# Reshaping a minibinder for a bacterial peptidase A2 domain protein

The target is a peptidase A2 domain-containing protein from bacteria.

Target sequence: MFWVRFDPTRPDVRFWARLLSLRGIVWCEMVLDTGSSRTVLDERLLARAGYDLIASPKVTVTTASGRMEAKIVTVRQISALGISADDFPVLAMPLSQPLGIDGLLGLDFLRLRNLFCNFEKGILLTLPFSRNLTHRFALSAQIFAAL

Starting minibinder sequence: MEWIEYTISPEARRELTNSPEFEDLLERAERVRVRVTDDDELVLDIVARIDGELRRLRFRFPLR

Predicted structure:
């Protein structure tokens, strides 16, 4: 289980992601984007992190503003909202500088856990998927006594 | 049926939420309900089978 607080008065939901790059750890300010099938990172951030955009495959993507060219970059690891994804393909494309964001976290990443959002209190929460299991649960009584 | 209620101190929160046992409880739960109270608490209502018995567990987490 993982949660972060966000400012619910903003027009978007922002949080930090950790990018493990060839040059170390890069912190990325991300926007929650349940309207996108793909996660996007700013192409300049990826270049500064040491990813080779020239050698990366090109794709055409459809956006609300039309068709755009992007690159596919497989990042070593991206972590956000209690989720870590290794060798994760992202779209590299230019993002608006005035907005000050580094990327959009799309459904390809978000679908890895259950996502809950409370706009009244500004809480973004992830929970593991429920399994249909008949196995015995063995939560330690010592953990409960300490609580 | 009655809820077994736990109030999780900020000091105990990381130990509980990082525990494999708590993660397994969430994964095996038949129902999980999430709410945030006016007192800034995150509340998880969990229904799960433990030793063949259906248990109702309530976890309260301060959000400070």
């Amino acid at each position: 289980m993982f949660w972060v607080r966000f400012d619910p008065t903003r027009p978007d939901v922002r949080f930090w992601a950790r990018l493990l790059s060839l040059r170390g750890i890069v912190w990325c300010e991300m926007v929650l984007d349940t309207g996108s099938s793909r996660t996007v990172l700013d192409e300049r951030l990826l270049a500064r992190a040491g990813y080779d955009l020239i050698a990366s495959p090109k794709v055409t993507v459809t956006t609300a503003s039309g068709r755009m060219e992007a690159k596919i970059v497989t990042v070593r690891q991206i972590s956000a909202l209690g989720i870590s994804a290794d060798d994760f393909p992202v779209l590299a494309m230019p993002l608006s500088q005035p907005l000050g964001i580094d990327g959009l976290l799309g459904l390809d990443f978000l679908r890895l856990r259950n996502l809950f959002c409370n706009f009244e209190k500004g809480i973004l929460l992830t929970l593991p998927f429920s399994r249909n299991l008949t196995h015995r649960f063995a939560l330690s009584a010592q953990i409960f006594a300490a609580l | 049926m009655e809820w077994i209620e736990y109030t999780i101190s900020p000091e105990a929160r990381r130990e509980l939420t990082n525990s494999p046992e708590f993660e397994d409880l969430l994964e095996r739960a038949e129902r999980v309900r999430v709410r945030v109270t006016d007192d800034d608490e995150l509340v998880l209502d969990i229904v799960a089978r433990i030793d063949g018995e259906l248990r109702r567990l309530r976890f309260r987490f301060p959000l400070r």

Every structure and binding outcome described here is computed, not measured.

## Step 1: T17A

The replacement T17A is predicted to stabilize the complex. In the binder's first helix, Thr17 rests against the target's Met1, whereas Ala17 forms a backbone-to-backbone hydrogen bond with that residue. Trimming the branched side chain plausibly lets the two main chains approach each other. Elsewhere, binder Asp38 gains a salt bridge to target Lys121, and binder Leu26 loses touch with target Leu127. This design becomes the parent for the next step.

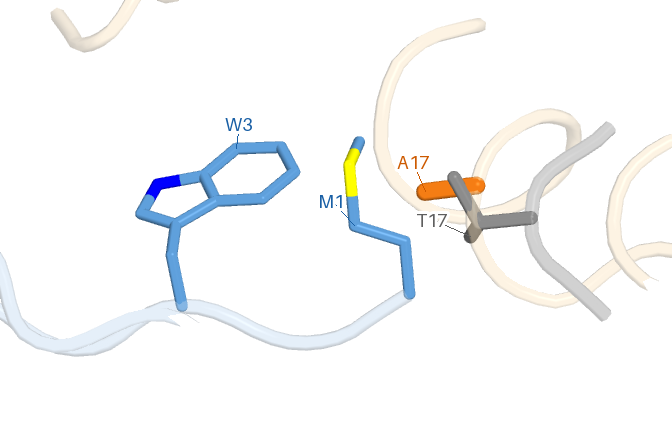
T17A beside target Met1 and Trp3, with the old side chain in gray, the new one in orange and target residues in blue. These views use one predicted model apiece and draw its polar contacts as dashes; the text goes by what most predictions agree on, which may be fewer bonds.

## Step 2: I8L

With I8L, predicted affinity falls. Ile8, in the loop after the binder's first strand, lies against the target's Leu147. The leucine variant yields no reliable pose, so its contacts cannot explain the result. The two side chains are equally large and hydrophobic but branch at different points, which hints that shape matters here. The parent keeps Ile8.

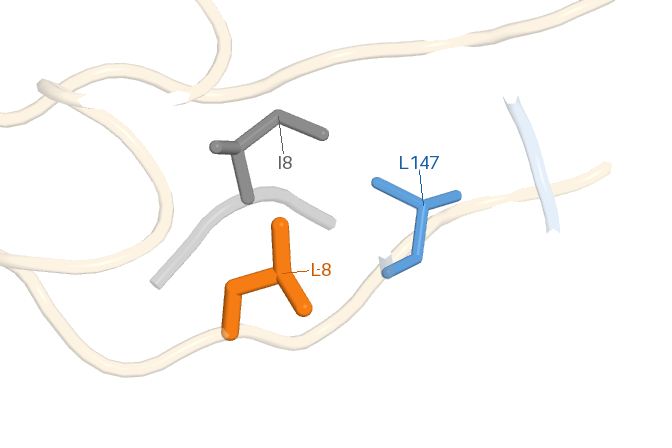
The I8L replacement near target Leu147.

## Step 3: R28N

The calculation favors R28N. Arg28, in the binder's second helix, contacts target His135 and Phe137 and hydrogen-bonds to the backbone of Arg136, but it also brings a positive charge close to target Arg131. Asn28 only grazes Arg131, Arg136 and Phe137, and the neighboring binder Ala29 loses its hydrogen bond to target Ser130. Since contact shrinks, relief from charge repulsion is a likely source of the gain. Asn28 is carried forward.

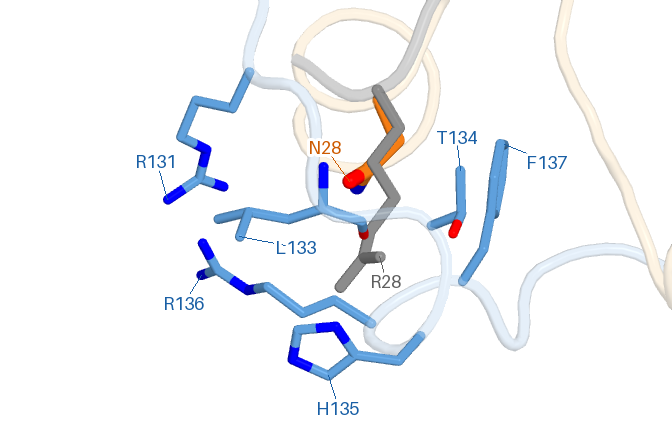
R28N alongside target Arg131, His135, Arg136 and Phe137.

## Step 4: T7S

T7S is expected to enhance affinity. Position 7 is on the binder's first strand, and neither threonine nor serine makes lasting contact with the target. The salt bridge between binder Asp38 and target Lys121 actually disappears, so the contacts do not account for the improvement. Ser7 joins the parent.

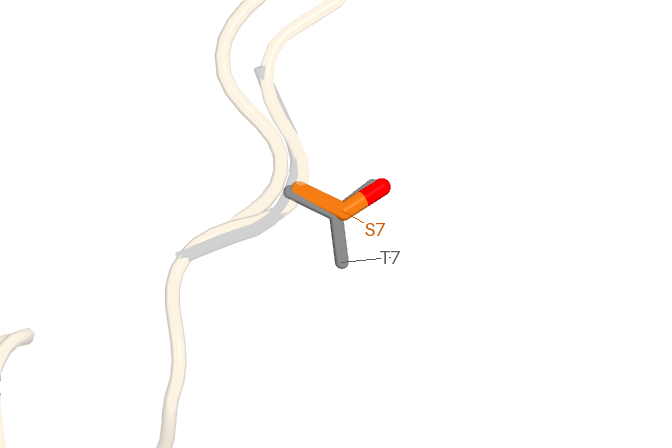
T7S, with no target residue near enough to be drawn.

## Step 5: A12K

Predicted affinity rises with A12K. Ala12, in the first helix, has no consistent partner on the target, and the longer Lys12 just brushes Leu147.

More happens nearby. Binder Leu16 picks up target Ala146, Ala17 settles against target Met1, and Asn28 hydrogen-bonds to the backbone of target Phe137, although binder Phe22 leaves target Ile143. The benefit may come from a small adjustment in how the helices sit. Lys12 is retained.

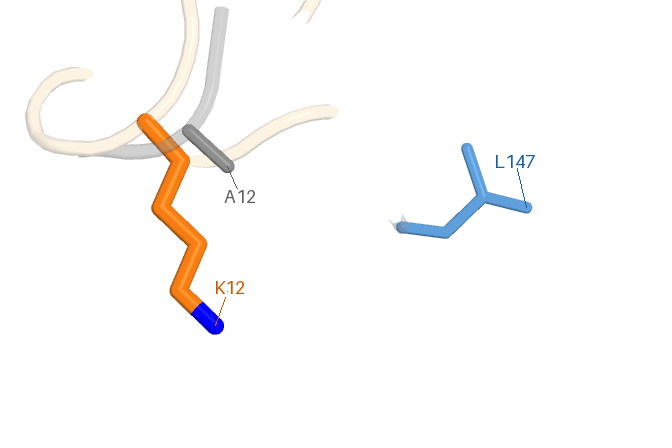
A12K next to target Leu147.

## Step 6: D24E, V47R and I50V

Together, D24E, V47R and I50V are predicted to impair binding. On the binder's third strand, Ile50 nestles among target Leu139, Ser140, Ala141 and Phe144, while Val50 in this variant hardly reaches even Leu139. In the second helix, Glu24 gives up the faint contact that Asp24 has with target Leu139. Position 47, also on the third strand, stays off the target with either residue.

Binder Leu16, Leu25 and Asn28 also lose contacts with target Ala146, Ile143 and Arg136, respectively. The fit along the target's C-terminal stretch appears to loosen, but no single replacement can be blamed. The parent stays as it is.

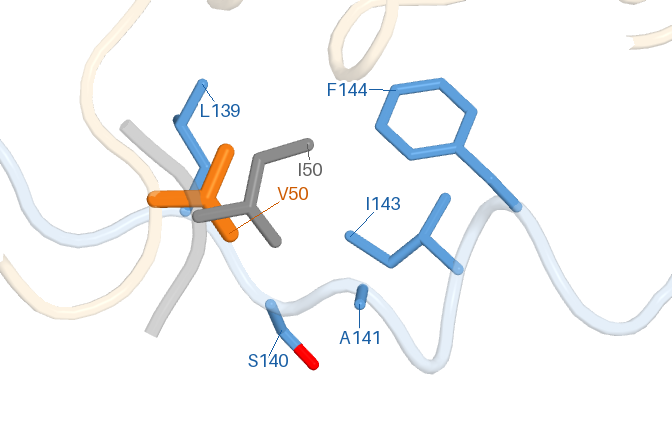
I50V with target Leu139, Ser140, Ala141, Ile143 and Phe144.

## Step 7: L16V, V34P and I50V

The combination of L16V, V34P and I50V is favored by the calculation. On the binder's second strand, Val34 touches target Leu125, whereas Pro34 contacts Phe116, Leu125 and Leu127. Proline's compact, nonpolar ring seems to suit this hydrophobic face of the target's strands.

In the first helix, Val16 keeps target Leu147 but lets go of Ala146. This time Val50 preserves the isoleucine's contacts with target Leu139, Ser140, Ala141 and Phe144, so the loss in step 6 is not inevitable for valine. Binder Phe59 also gains contact with target Phe144. The credit cannot be divided, and all three replacements enter the parent.

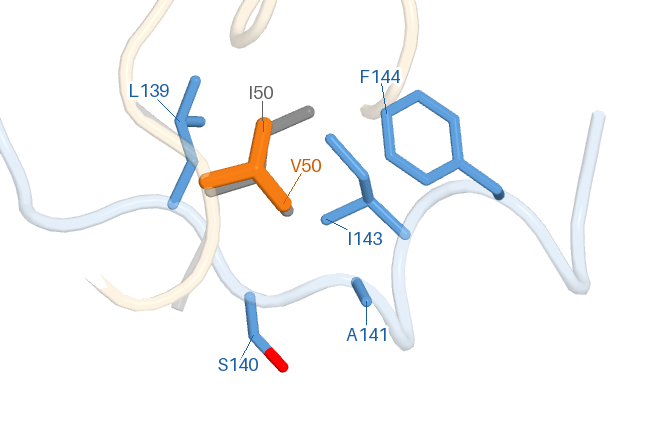
I50V with target Leu139, Ser140, Ala141, Ile143 and Phe144.

## Step 8: R13A

R13A leaves predicted affinity essentially unchanged. Arg13, in the first helix, leans on the target's Trp3, and alanine does so too. The useful contact probably comes from the part of the residue nearest the backbone, with little owed to arginine's charged tip. The parent keeps Arg13.

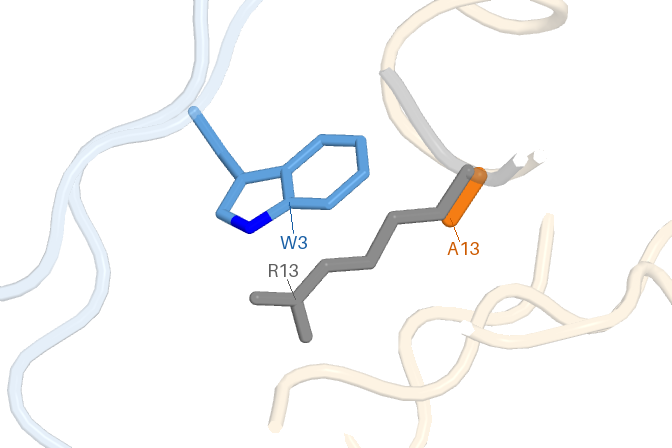
R13A beside target Trp3.

## Step 9: Y6F

The calculation is largely indifferent to Y6F. On the binder's first strand, both Tyr6 and Phe6 meet the target's Phe144, though binder Phe59 loses its own contact with that residue in the variant. The aromatic ring seems sufficient, and the hydroxyl appears dispensable. Tyr6 stays.

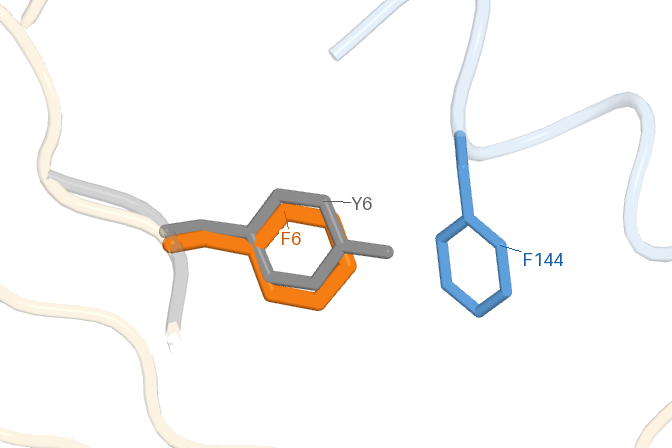
Y6F next to target Phe144.

## Step 10: A17N, E27H and N28K

Making A17N, E27H and N28K at once is predicted to destabilize the complex severely. Asn17 still hydrogen-bonds to the backbone of target Met1, but alanine's backbone-to-backbone pairing and its contact with Trp3 are gone. Binder Arg14 also leaves target Trp3, and binder Glu23 loses its hydrogen bond to Met1.

In the second helix, His27 keeps glutamate's contact with target Pro128 and its backbone pairing with Arg131. It adds a hydrogen bond to the backbone of Phe129 but forfeits the salt bridge to Arg131. Lys28 abandons Asn28's contacts with target Arg136, Phe137 and Leu139, and restores a positive charge in an arginine-bearing region. Any of these changes could contribute, and none is kept.

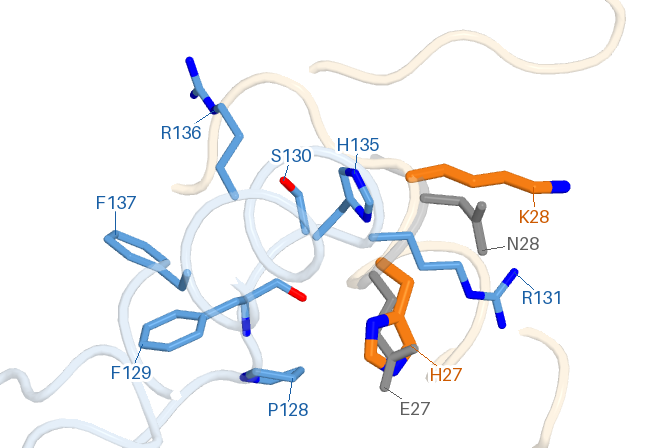
E27H and N28K along the target loop containing Pro128, Phe129, Arg131, Arg136 and Phe137.

## Step 11: D24E

On its own, D24E has no appreciable effect on predicted binding. Asp24 of the second helix only skims target Leu139, and the longer glutamate lies more fully against it, to no evident benefit. This makes D24E less likely to be the sole cause of the decline in step 6, though the parent differs between the two steps. Asp24 remains.

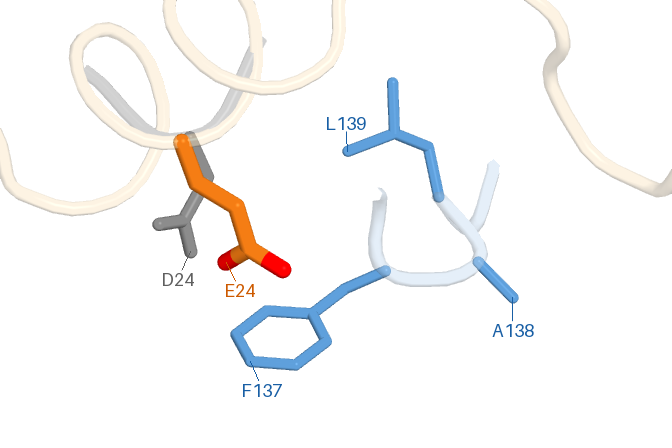
D24E near target Phe137, Ala138 and Leu139.

## Step 12: T37S

Predicted affinity holds steady with T37S. On the binder's second strand, threonine and serine both make only glancing contact with target Lys121. Binder Asp38 is no longer close to the like charge of target Glu120, but this brings no clear gain. The position looks peripheral, and the parent keeps Thr37.

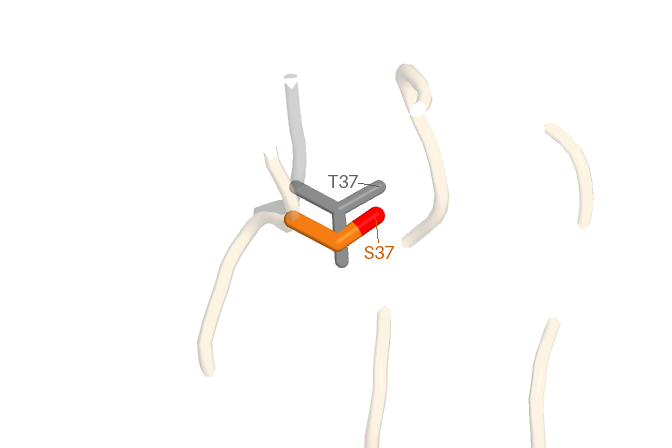
T37S, shown without target residues because none is close enough.

## Step 13: R13L, E21D and V50E

R13L, E21D and V50E together are expected to reduce affinity sharply. Leu13 maintains arginine's contact with target Trp3. In the second helix, Glu21 lies against target Ile143 and Ala146, whereas the shorter Asp21 scarcely reaches Ile143.

Glu50 leaves valine's place among target Leu139, Ser140, Ala141 and Phe144 and meets Phe137 and Ala138 instead. Binder Asp51 loses its backbone pairing with target Leu139, while binder Asn28 and Phe59 part from target Phe137 and Leu147, respectively. A carboxylate is costly to bury in a mostly nonpolar site, making V50E a plausible culprit, although its effect is not isolated. The parent is unchanged.

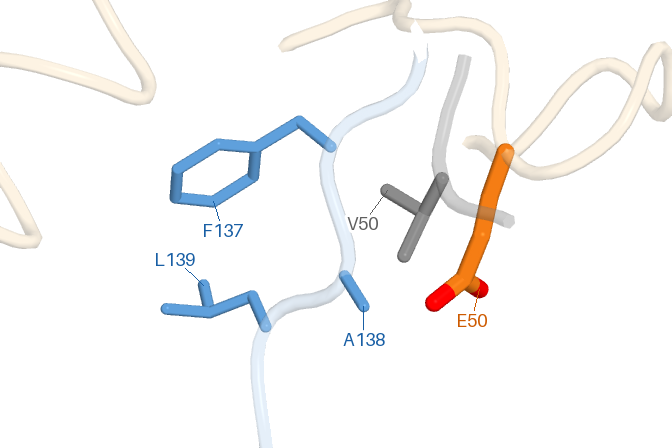
V50E near target Phe137, Ala138 and Leu139, with the old binder superimposed on the new pose.

## Step 14: E27L

E27L is disfavored by the calculation. Like glutamate, Leu27 touches target Pro128 and Arg131 and pairs with the Arg131 backbone, but it cannot form the salt bridge. Binder Leu26 and Ala29 gain hydrogen bonds to target Ser130, while binder Glu23 loses its bond to target Met1. Histidine in step 10 gives up the same salt bridge, so both results suggest that the negative charge is valuable. Glu27 is kept.

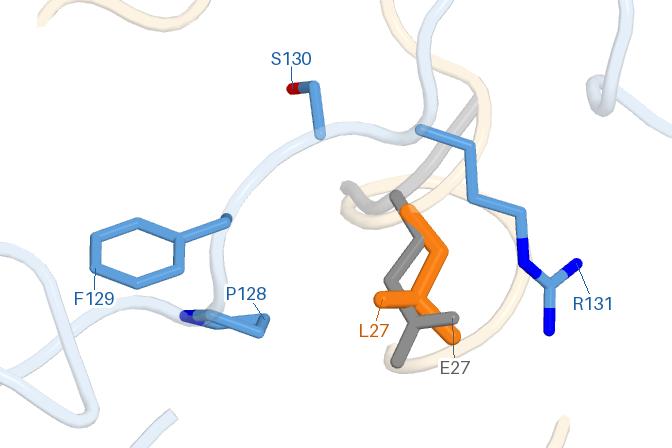
E27L beside target Pro128, Phe129, Ser130 and Arg131.

## Step 15: V16I

V16I makes little difference to the predicted stability of the complex. Valine and isoleucine both reach from the first helix to target Leu147, and the extra carbon finds no new partner. Either hydrophobic side chain seems adequate, and Val16 stays in the parent.

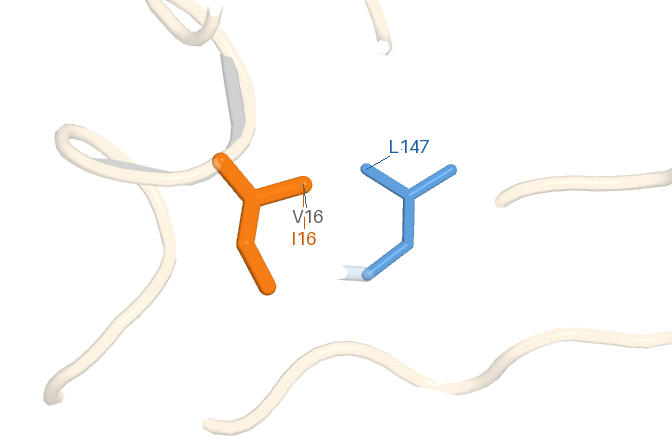
V16I next to target Leu147.

## Step 16: R13F

With R13F, predicted affinity falls steeply. Phe13 keeps arginine's contact with target Trp3 and extends to Met1. However, binder Arg14 loses both its packing against Trp3 and its hydrogen bond to that residue's backbone, and binder Ala17 comes away from Trp3 too. Because alanine is tolerated at position 13, losing the charge is an unlikely explanation. More probably, the rigid ring crowds its neighbors off the target. Arg13 is retained.

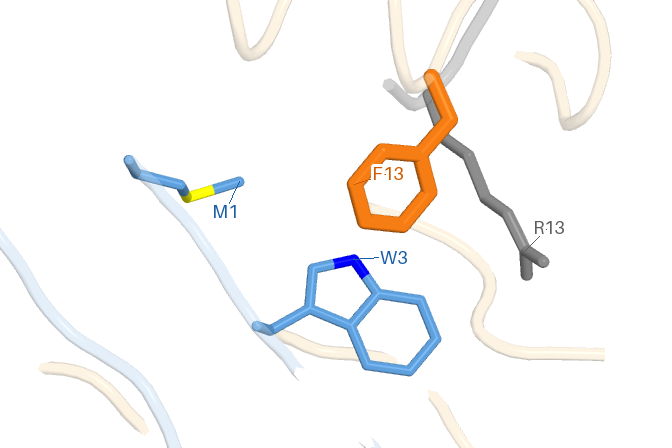
R13F beside target Met1 and Trp3.

## The resulting design

The best design overall comes from step 7 and carries T7S, A12K, L16V, T17A, R28N, V34P and I50V. It is predicted to bind far better than the starting minibinder, and its interface is modelled with confidence.

Final sequence: MEWIEYSISPEKRREVANSPEFEDLLENAERVRPRVTDDDELVLDIVARVDGELRRLRFRFPLR

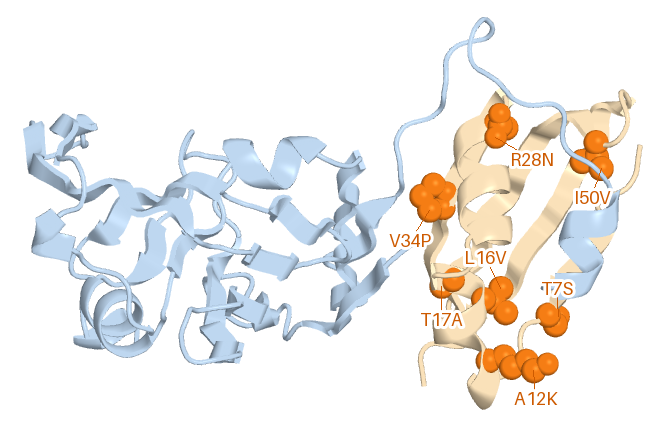
The final complex, with the target in pale blue, the binder in pale orange and side chains that differ from the start as orange spheres.

## What this target wants from a binder

At the target's Met1 and Trp3, the predictions favor a close approach, with a small alanine at binder position 17 and room for Arg14 to reach the backbone. Position 13 accepts arginine or alanine, but a bulky aromatic ring is best avoided. Binder Leu42, Phe61 and Leu63, never varied here, supply nonpolar contacts around target Trp3.

Along the target loop bearing Arg131 and Arg136, the calculations prefer negatively charged glutamate at binder position 27 and neutral asparagine at 28. Designs that remove the first charge or place a positive one at 28 fare worse.

The remaining favored contacts are largely hydrophobic. Binder Pro34 covers target Phe116, Leu125 and Leu127, and Val50 fits between target Leu139 and Phe144, both arriving in the same combination. A charge at 50 looks risky. Toward the target's C-terminus, the predictions support an aromatic ring at binder position 6, valine or isoleucine at 16, and isoleucine over leucine at 8. They also favor Ser7 and Lys12, although direct contacts do little to explain why.